Side-chain replacements in a minibinder against lipid A deacylase

The starting design is a 64-residue minibinder whose two helices lie across the strands of its target, a lipid A deacylase from Comamonadaceae.

Target sequence: MMKTRNLAPLAAAAMLLLSTLPAHALDLTPSGVEVIGGPGRQGTAQAGAGLLWDWSWRSQHAFLITGQTELILTQWRYDAVNGGKDSLQQITLLPMFRFVPEEGRSPFFLELGIGATYLTQHFETPHKEFGSQWNFYDTLGGGYRFGTRGEHEVGLRLLHVSNAGLKKPNPGDEFLLLRYAYRF

Starting binder: PTEEQKIALELIDLMEDFFDARKDDFADILKDAGFSPELIKLIFSTMTAMIKGTKKALEEEALQ

Predicted complex (target, then binder):
Amino acid sequence: MMKTRNLAPLAAAAMLLLSTLPAHALDLTPSGVEVIGGPGRQGTAQAGAGLLWDWSWRSQHAFLITGQTELILTQWRYDAVNGGKDSLQQITLLPMFRFVPEEGRSPFFLELGIGATYLTQHFETPHKEFGSQWNFYDTLGGGYRFGTRGEHEVGLRLLHVSNAGLKKPNPGDEFLLLRYAYRF
Amino acid sequence: PTEEQKIALELIDLMEDFFDARKDDFADILKDAGFSPELIKLIFSTMTAMIKGTKKALEEEALQ
């Protein structure tokens, strides 16, 4: 029998992400843009673009911890149930924590985020079906910053999309995504 | 350790748990995309090393 995973750390991470929003007036001017895309399971793939809002919050340790909020629009392409290809759009709001080595001086970073995502239609393939258009967007990534101001980023993200069992069926899907970002 | 240090350690533990729970699924994506077993192993060992290095650095800080 598989041991039930304790979800308290995930709930704590979500509450921590919410607590990083600024207490003062919301600034809607984006910090940058990104493009992202890559393969998923069973021939599914996605690609798209997003906007970034860097947090002013910083927590200084051996690693600098900060983050950004992302609004991402991607398109999925996948095998249709009765042959051929189908597509849908995914709209994601993603708080993302970022860990930067050497007290923030490193060009490298790790990142972890849990967000909300919406699929614009029912996802169904010959292999699987999502019971909900609303899902969680769980991602772990890393990358490298370059340019005179560190304004360019390239990186990879491991993405898991599911509704955590709130609606059935809930097989989930995984994507490996290549990312490029530019901060203004 | 401070409360912020405890939270940082919990976040890195979540990274490790996410990676360990999903790595076989992501390996399948890479295999289906035509990546060699050697490259897949390199990618995952690099990610493991980065996560473990981050965790070790934060744990050492928390002991001070």

Binder helix 1 sets L11, M15, F18, F19 and F26 against a largely hydrophobic surface that includes target F97, F99, L140 and L158. Binder R22, D25 and D28 meet a polar patch formed by target R41, H160 and E174, while helix 2 ends beside the target loop bearing H61 and F63. All structures here are computed, and every effect on binding is a prediction rather than a measurement.

1. The predicted outcome of I7F with I29V is a gain in binding. In helix 1, I7 has no stable partner, whereas the larger F7 reaches target F97. V29 keeps the old contacts with target P39, G40, R41 and E174, giving up only F175. The new aromatic pairing may explain the gain, although the two replacements are not tested separately. Both carry forward into the running best.

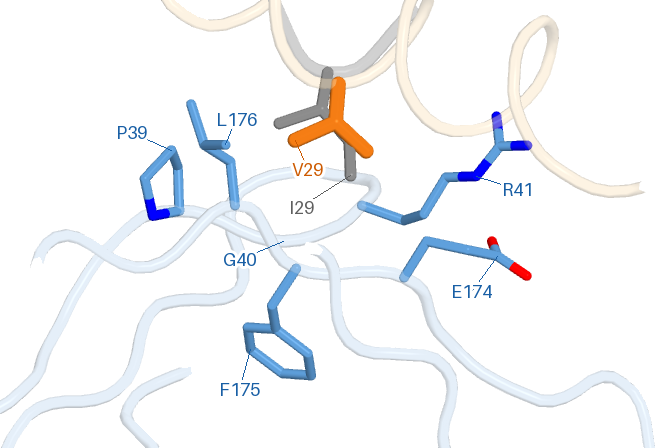
I29V beside target P39, G40, R41 and E174, with the old side chain gray, the new one orange and target residues blue. The close-ups each come from a single predicted structure, whose polar contacts are dashed; some don't hold up in repeat predictions, and the text doesn't count them.

2. With E4S and M47F, the modeled interface is likely better than that of the running best. On helix 2, M47 touches target L140, while F47 spreads across L110, L140, G141 and L158. Glycine has no side chain, so target G141 plausibly leaves room for the ring. Near the start of helix 1, S4 gives up a hydrogen bond to target S59 and only grazes the loop. Both replacements are kept.

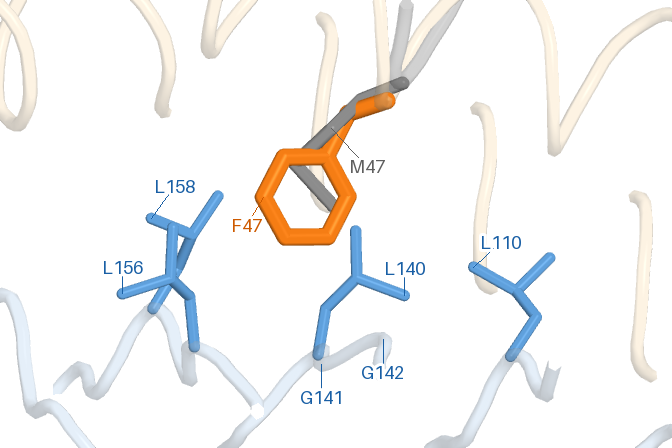
M47F among target L110, L140, G141 and L158.

3. The variant with D25Q and E61Q is predicted to perform on par with the running best. Q25, in helix 1, loses a salt bridge to target R41 but also removes a negative charge near target E174, effects that may cancel. Binder R22 loses its salt bridge to that glutamate as well. On helix 2, Q61 still hydrogen-bonds to the backbone of target A62 but now only rests against target H61. Neither replacement is kept.

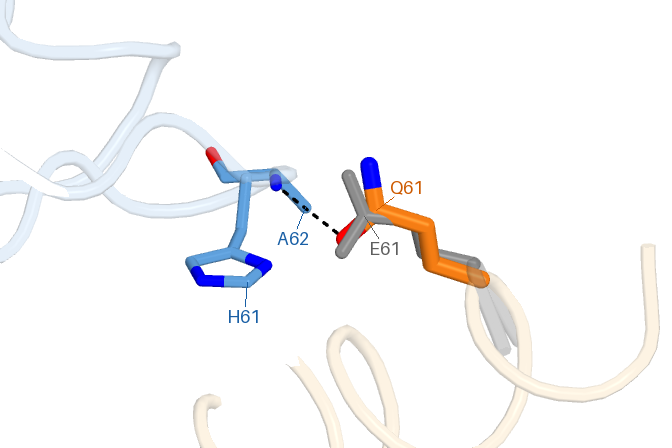
E61Q beside target H61 and A62.

4. F7H and M15L together yield a much looser predicted binder. The more polar H7 loses contact with target F97. M15, in the middle of helix 1, reaches target F99, L110, E111, L112 and L140, whereas the shorter, branched leucine meets only F97 and L112. Binder D17 also loses its salt bridge to target R5. Poorer hydrophobic packing at either replaced position could be responsible, and the running best stands.

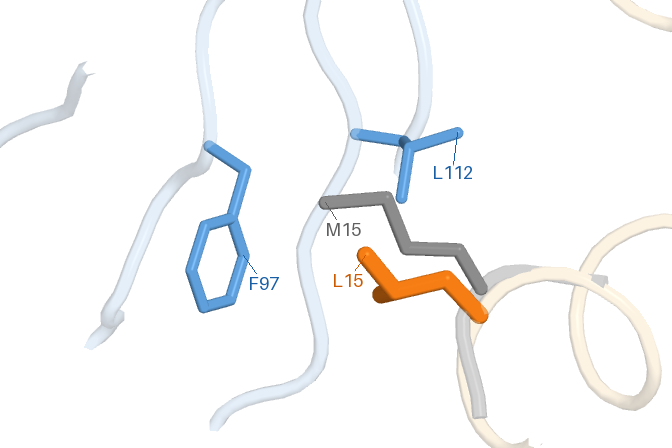
M15L near target F97 and L112, with the old binder laid onto the new pose.

5. If L9F and T54S are introduced, binding is expected to improve. Position 9 in helix 1 has no lasting contact with the target before or after. On helix 2, S54 retains target F63 but loses F99. Elsewhere, binder F7 gains target W57, and binder A8 gains target H61 and F63. The replaced side chains do not explain the gain directly, though the binder may settle differently against the loop. Both carry forward.

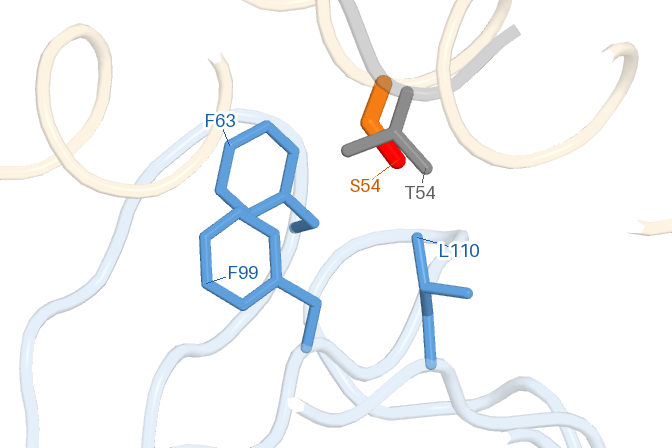
T54S near target F63, F99 and L110.

6. The predicted outcome of F7L, L30F and E61V is a loss of binding. L7 keeps target W57 but no longer reaches F97. V61 loses contact with target H61 and the hydrogen bond to the A62 backbone. F30, in helix 1, adds target L158 to the existing contact with L176, apparently too little to compensate. The result again fits a preference for phenylalanine at binder position 7, without isolating it. The variant is set aside.

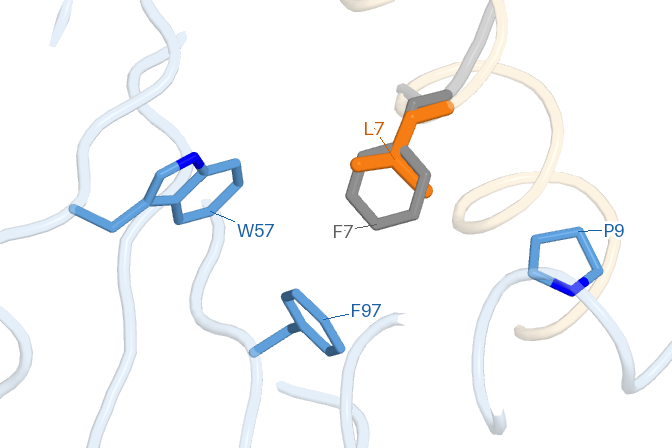
F7L near target W57 and F97.

7. With D25Y, L30M and K55R, the computed interface likely improves on the running best. Y25 lies against target R41 and E174, giving up the salt bridge with the first and removing the like charge beside the second. M30 touches target L176 as leucine does, and position 55 on helix 2 has no steady partner in either form. Relief of repulsion may help, but the neutral Q25 brings no predicted gain in variant 3, so the cause remains uncertain. All three are kept.

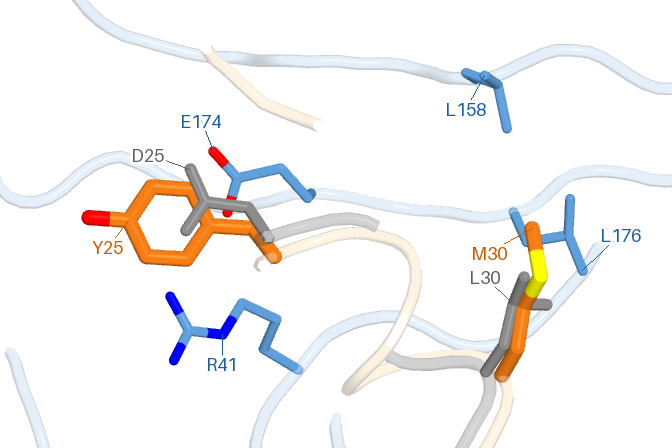
D25Y and L30M with target R41, L158, E174 and L176.

8. The variant with M15V and M50V performs far worse than the running best in prediction. V15 retains target F99, L112 and L140 but loses L110, while V50 on helix 2 retains target L110 and loses F109. Valine is shorter than methionine and, being branched at the beta carbon, less suited to a helix. Either property could matter at either position. Both methionines stay.

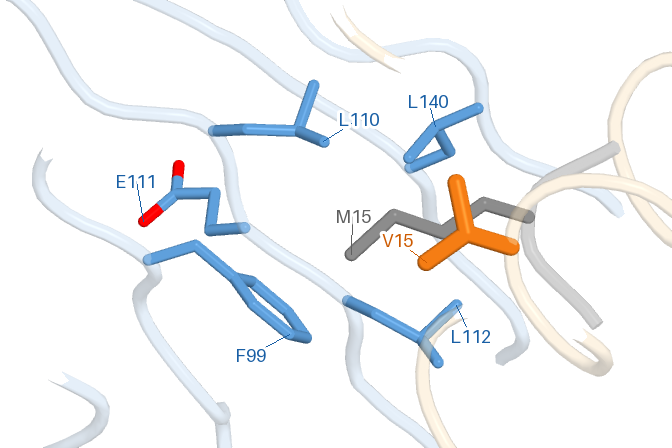
M15V among target F99, L110, L112 and L140.

9. Y25V and S54D yield a binder predicted to be equivalent to the running best. V25 still touches target R41 and E174, and D54 still touches target F63 and F99. The preserved contacts suggest that binder position 25 does not require a ring and that position 54 can tolerate a small charged residue. Neither replacement is adopted.

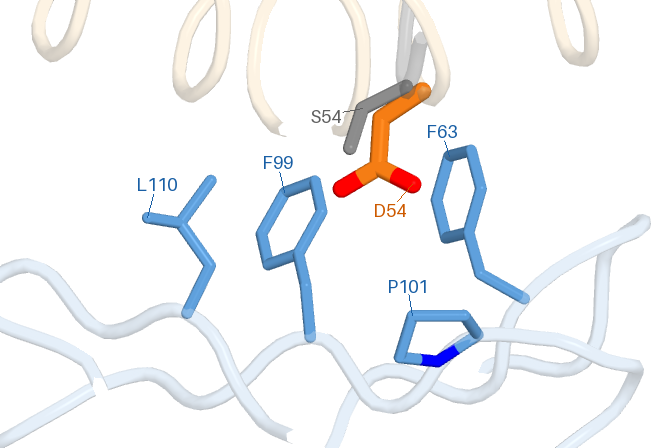
S54D beside target F63 and F99.

10. If Y25N and K41D are introduced, binding is expected to stay about the same. N25 hydrogen-bonds to target R41 and remains against E174, and binder D28 gains a salt bridge to the same arginine. These polar contacts may substitute for the packing of tyrosine. Binder position 41, on helix 2, makes no sustained contact with either charge. The running best is unchanged.

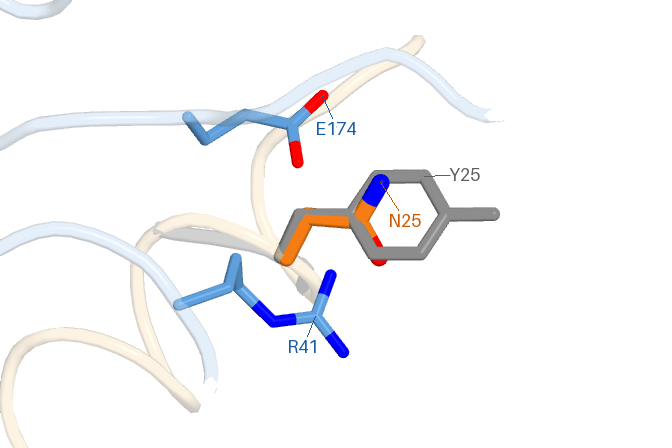
Y25N beside target R41 and E174.

11. The predicted outcome of I12T with I43R is a large loss of binding. In the running best, I12 on helix 1 touches target F99, and I43 on helix 2 touches target L156. The variant cannot be placed reliably on the target, so its contacts are unknown. Presenting polar or charged groups to these hydrophobic partners is a plausible cause. Both isoleucines stay.

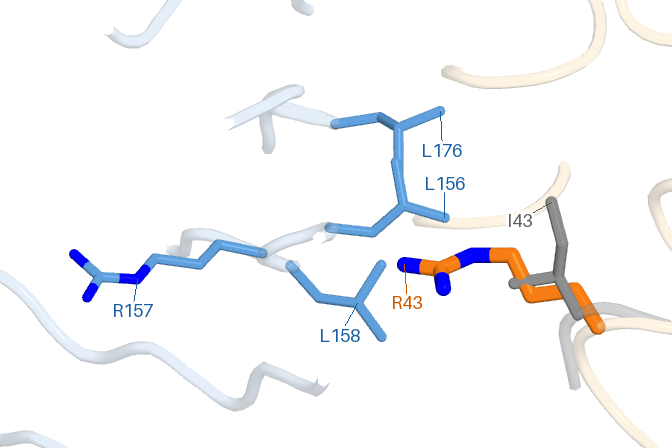
I43R near target L156 and L158, with the variant laid onto the earlier design's pose.

12. With S4N and F18K, the modeled interface is likely far worse than that of the running best. N4, like serine, only brushes target S59 and H61. F18 in helix 1 spans target D138, T139, L140, L158 and H160, whereas K18 touches L112 and forms a salt bridge with D138. Binder R22 also pairs with target D138 and loses its hydrogen bond to H160. The new charge pairs seem a poor exchange for broad aromatic packing, and the variant is dropped.

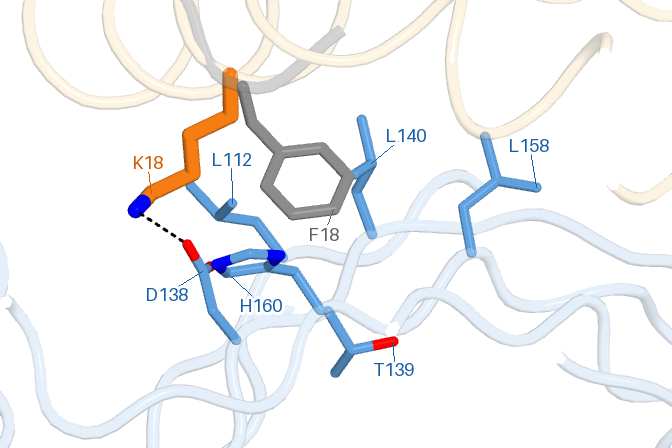
F18K among target L112, D138, L140 and H160.

13. The variant with F18L and I51V is predicted to perform worse than the running best. L18 holds target D138 and L140 but loses T139, L158 and H160. Position 51 on helix 2 is marginal to the interface with either side chain. Taken with variant 12, this suggests that binder position 18 benefits from the breadth of a ring as well as from hydrophobicity. Neither replacement is kept.

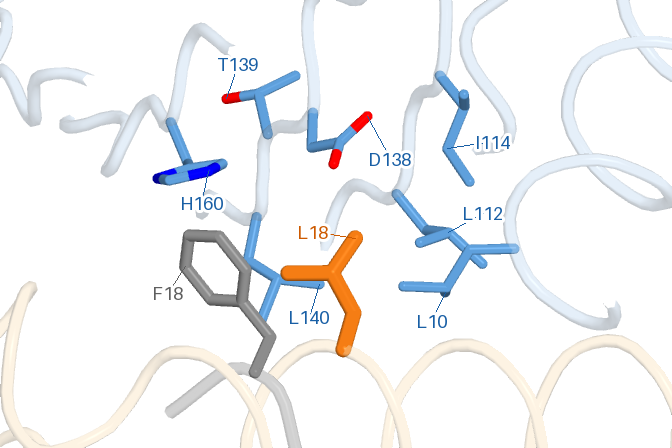
F18L near target D138, T139, L140 and H160.

14. A8D and R22K, both in helix 1, yield a much looser predicted binder. A8 skims target H61, I65 and F99, whereas D8 hydrogen-bonds to target S59 and brings a charge against the hydrophobic I65. K22 still touches target H160 but lacks arginine's hydrogen bond, and binder L58 loses target H61 and F63. The cost may come from the poorly placed charge, the missing bond or both. The running best stands.

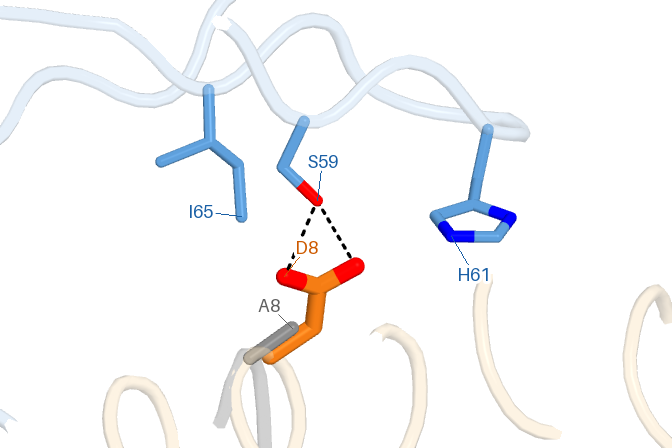
A8D beside target S59, H61 and I65.

15. If M15G, F19L and V29H are introduced, binding is expected to weaken greatly. No dependable bound arrangement emerges, so only the old helix 1 contacts offer clues. M15 covers target F99, L110, L112 and L140, F19 meets target L140 and L158, and V29 sits against target P39 through R41. Glycine removes a side chain and may destabilize the helix, leucine offers less surface, and histidine adds polar bulk. Any of these could contribute, and none is kept.

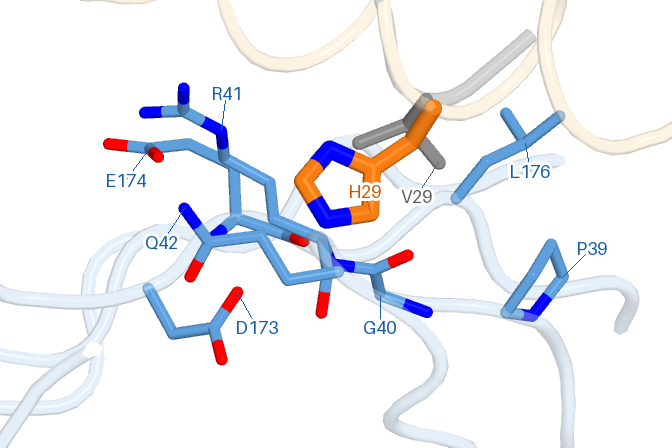
V29H near target P39, G40, R41 and E174, with the variant laid onto the earlier design's pose.

The best design overall is variant 7, which is predicted to bind far better than the starting design. It carries E4S, I7F, L9F, D25Y, I29V, L30M, M47F, T54S and K55R.

Final binder: PTESQKFAFELIDLMEDFFDARKDYFADVMKDAGFSPELIKLIFSTFTAMIKGSRKALEEEALQ

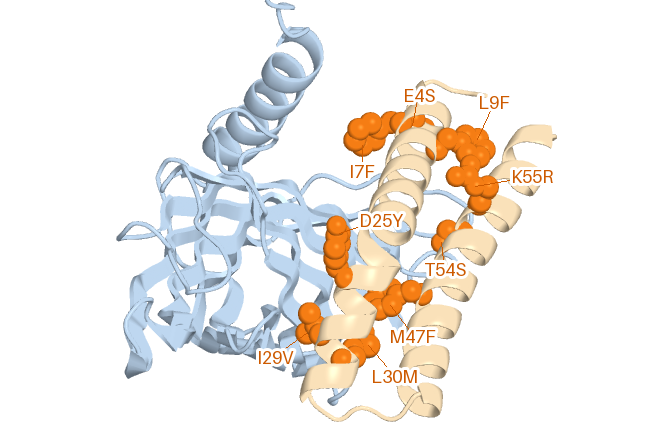
The final complex, with the target pale blue, the binder pale orange and side chains that differ from the start shown as orange spheres.

The predictions favor broad hydrophobic coverage of the target's strands, though every preference is inferred from replacements made in groups. On binder helix 1, they favor phenylalanine at 7 against target F97, a long, flexible methionine at 15, and phenylalanine at 18 over target L140 and L158, supported by binder L11, I12, F19 and F26. On helix 2, they favor a ring at 47 over target G141, flanked by hydrophobic binder I43 and M50.

Around this core, the favored design keeps hydrogen bonds from binder R22 to target H160 and from binder E61 to the target loop. Binder position 25 accepts several neutral side chains, and position 54 accepts small polar ones. The changes to avoid, by these predictions, are shortening the core side chains, putting polar or charged groups against the hydrophobic surface, and trading aromatic packing for a salt bridge.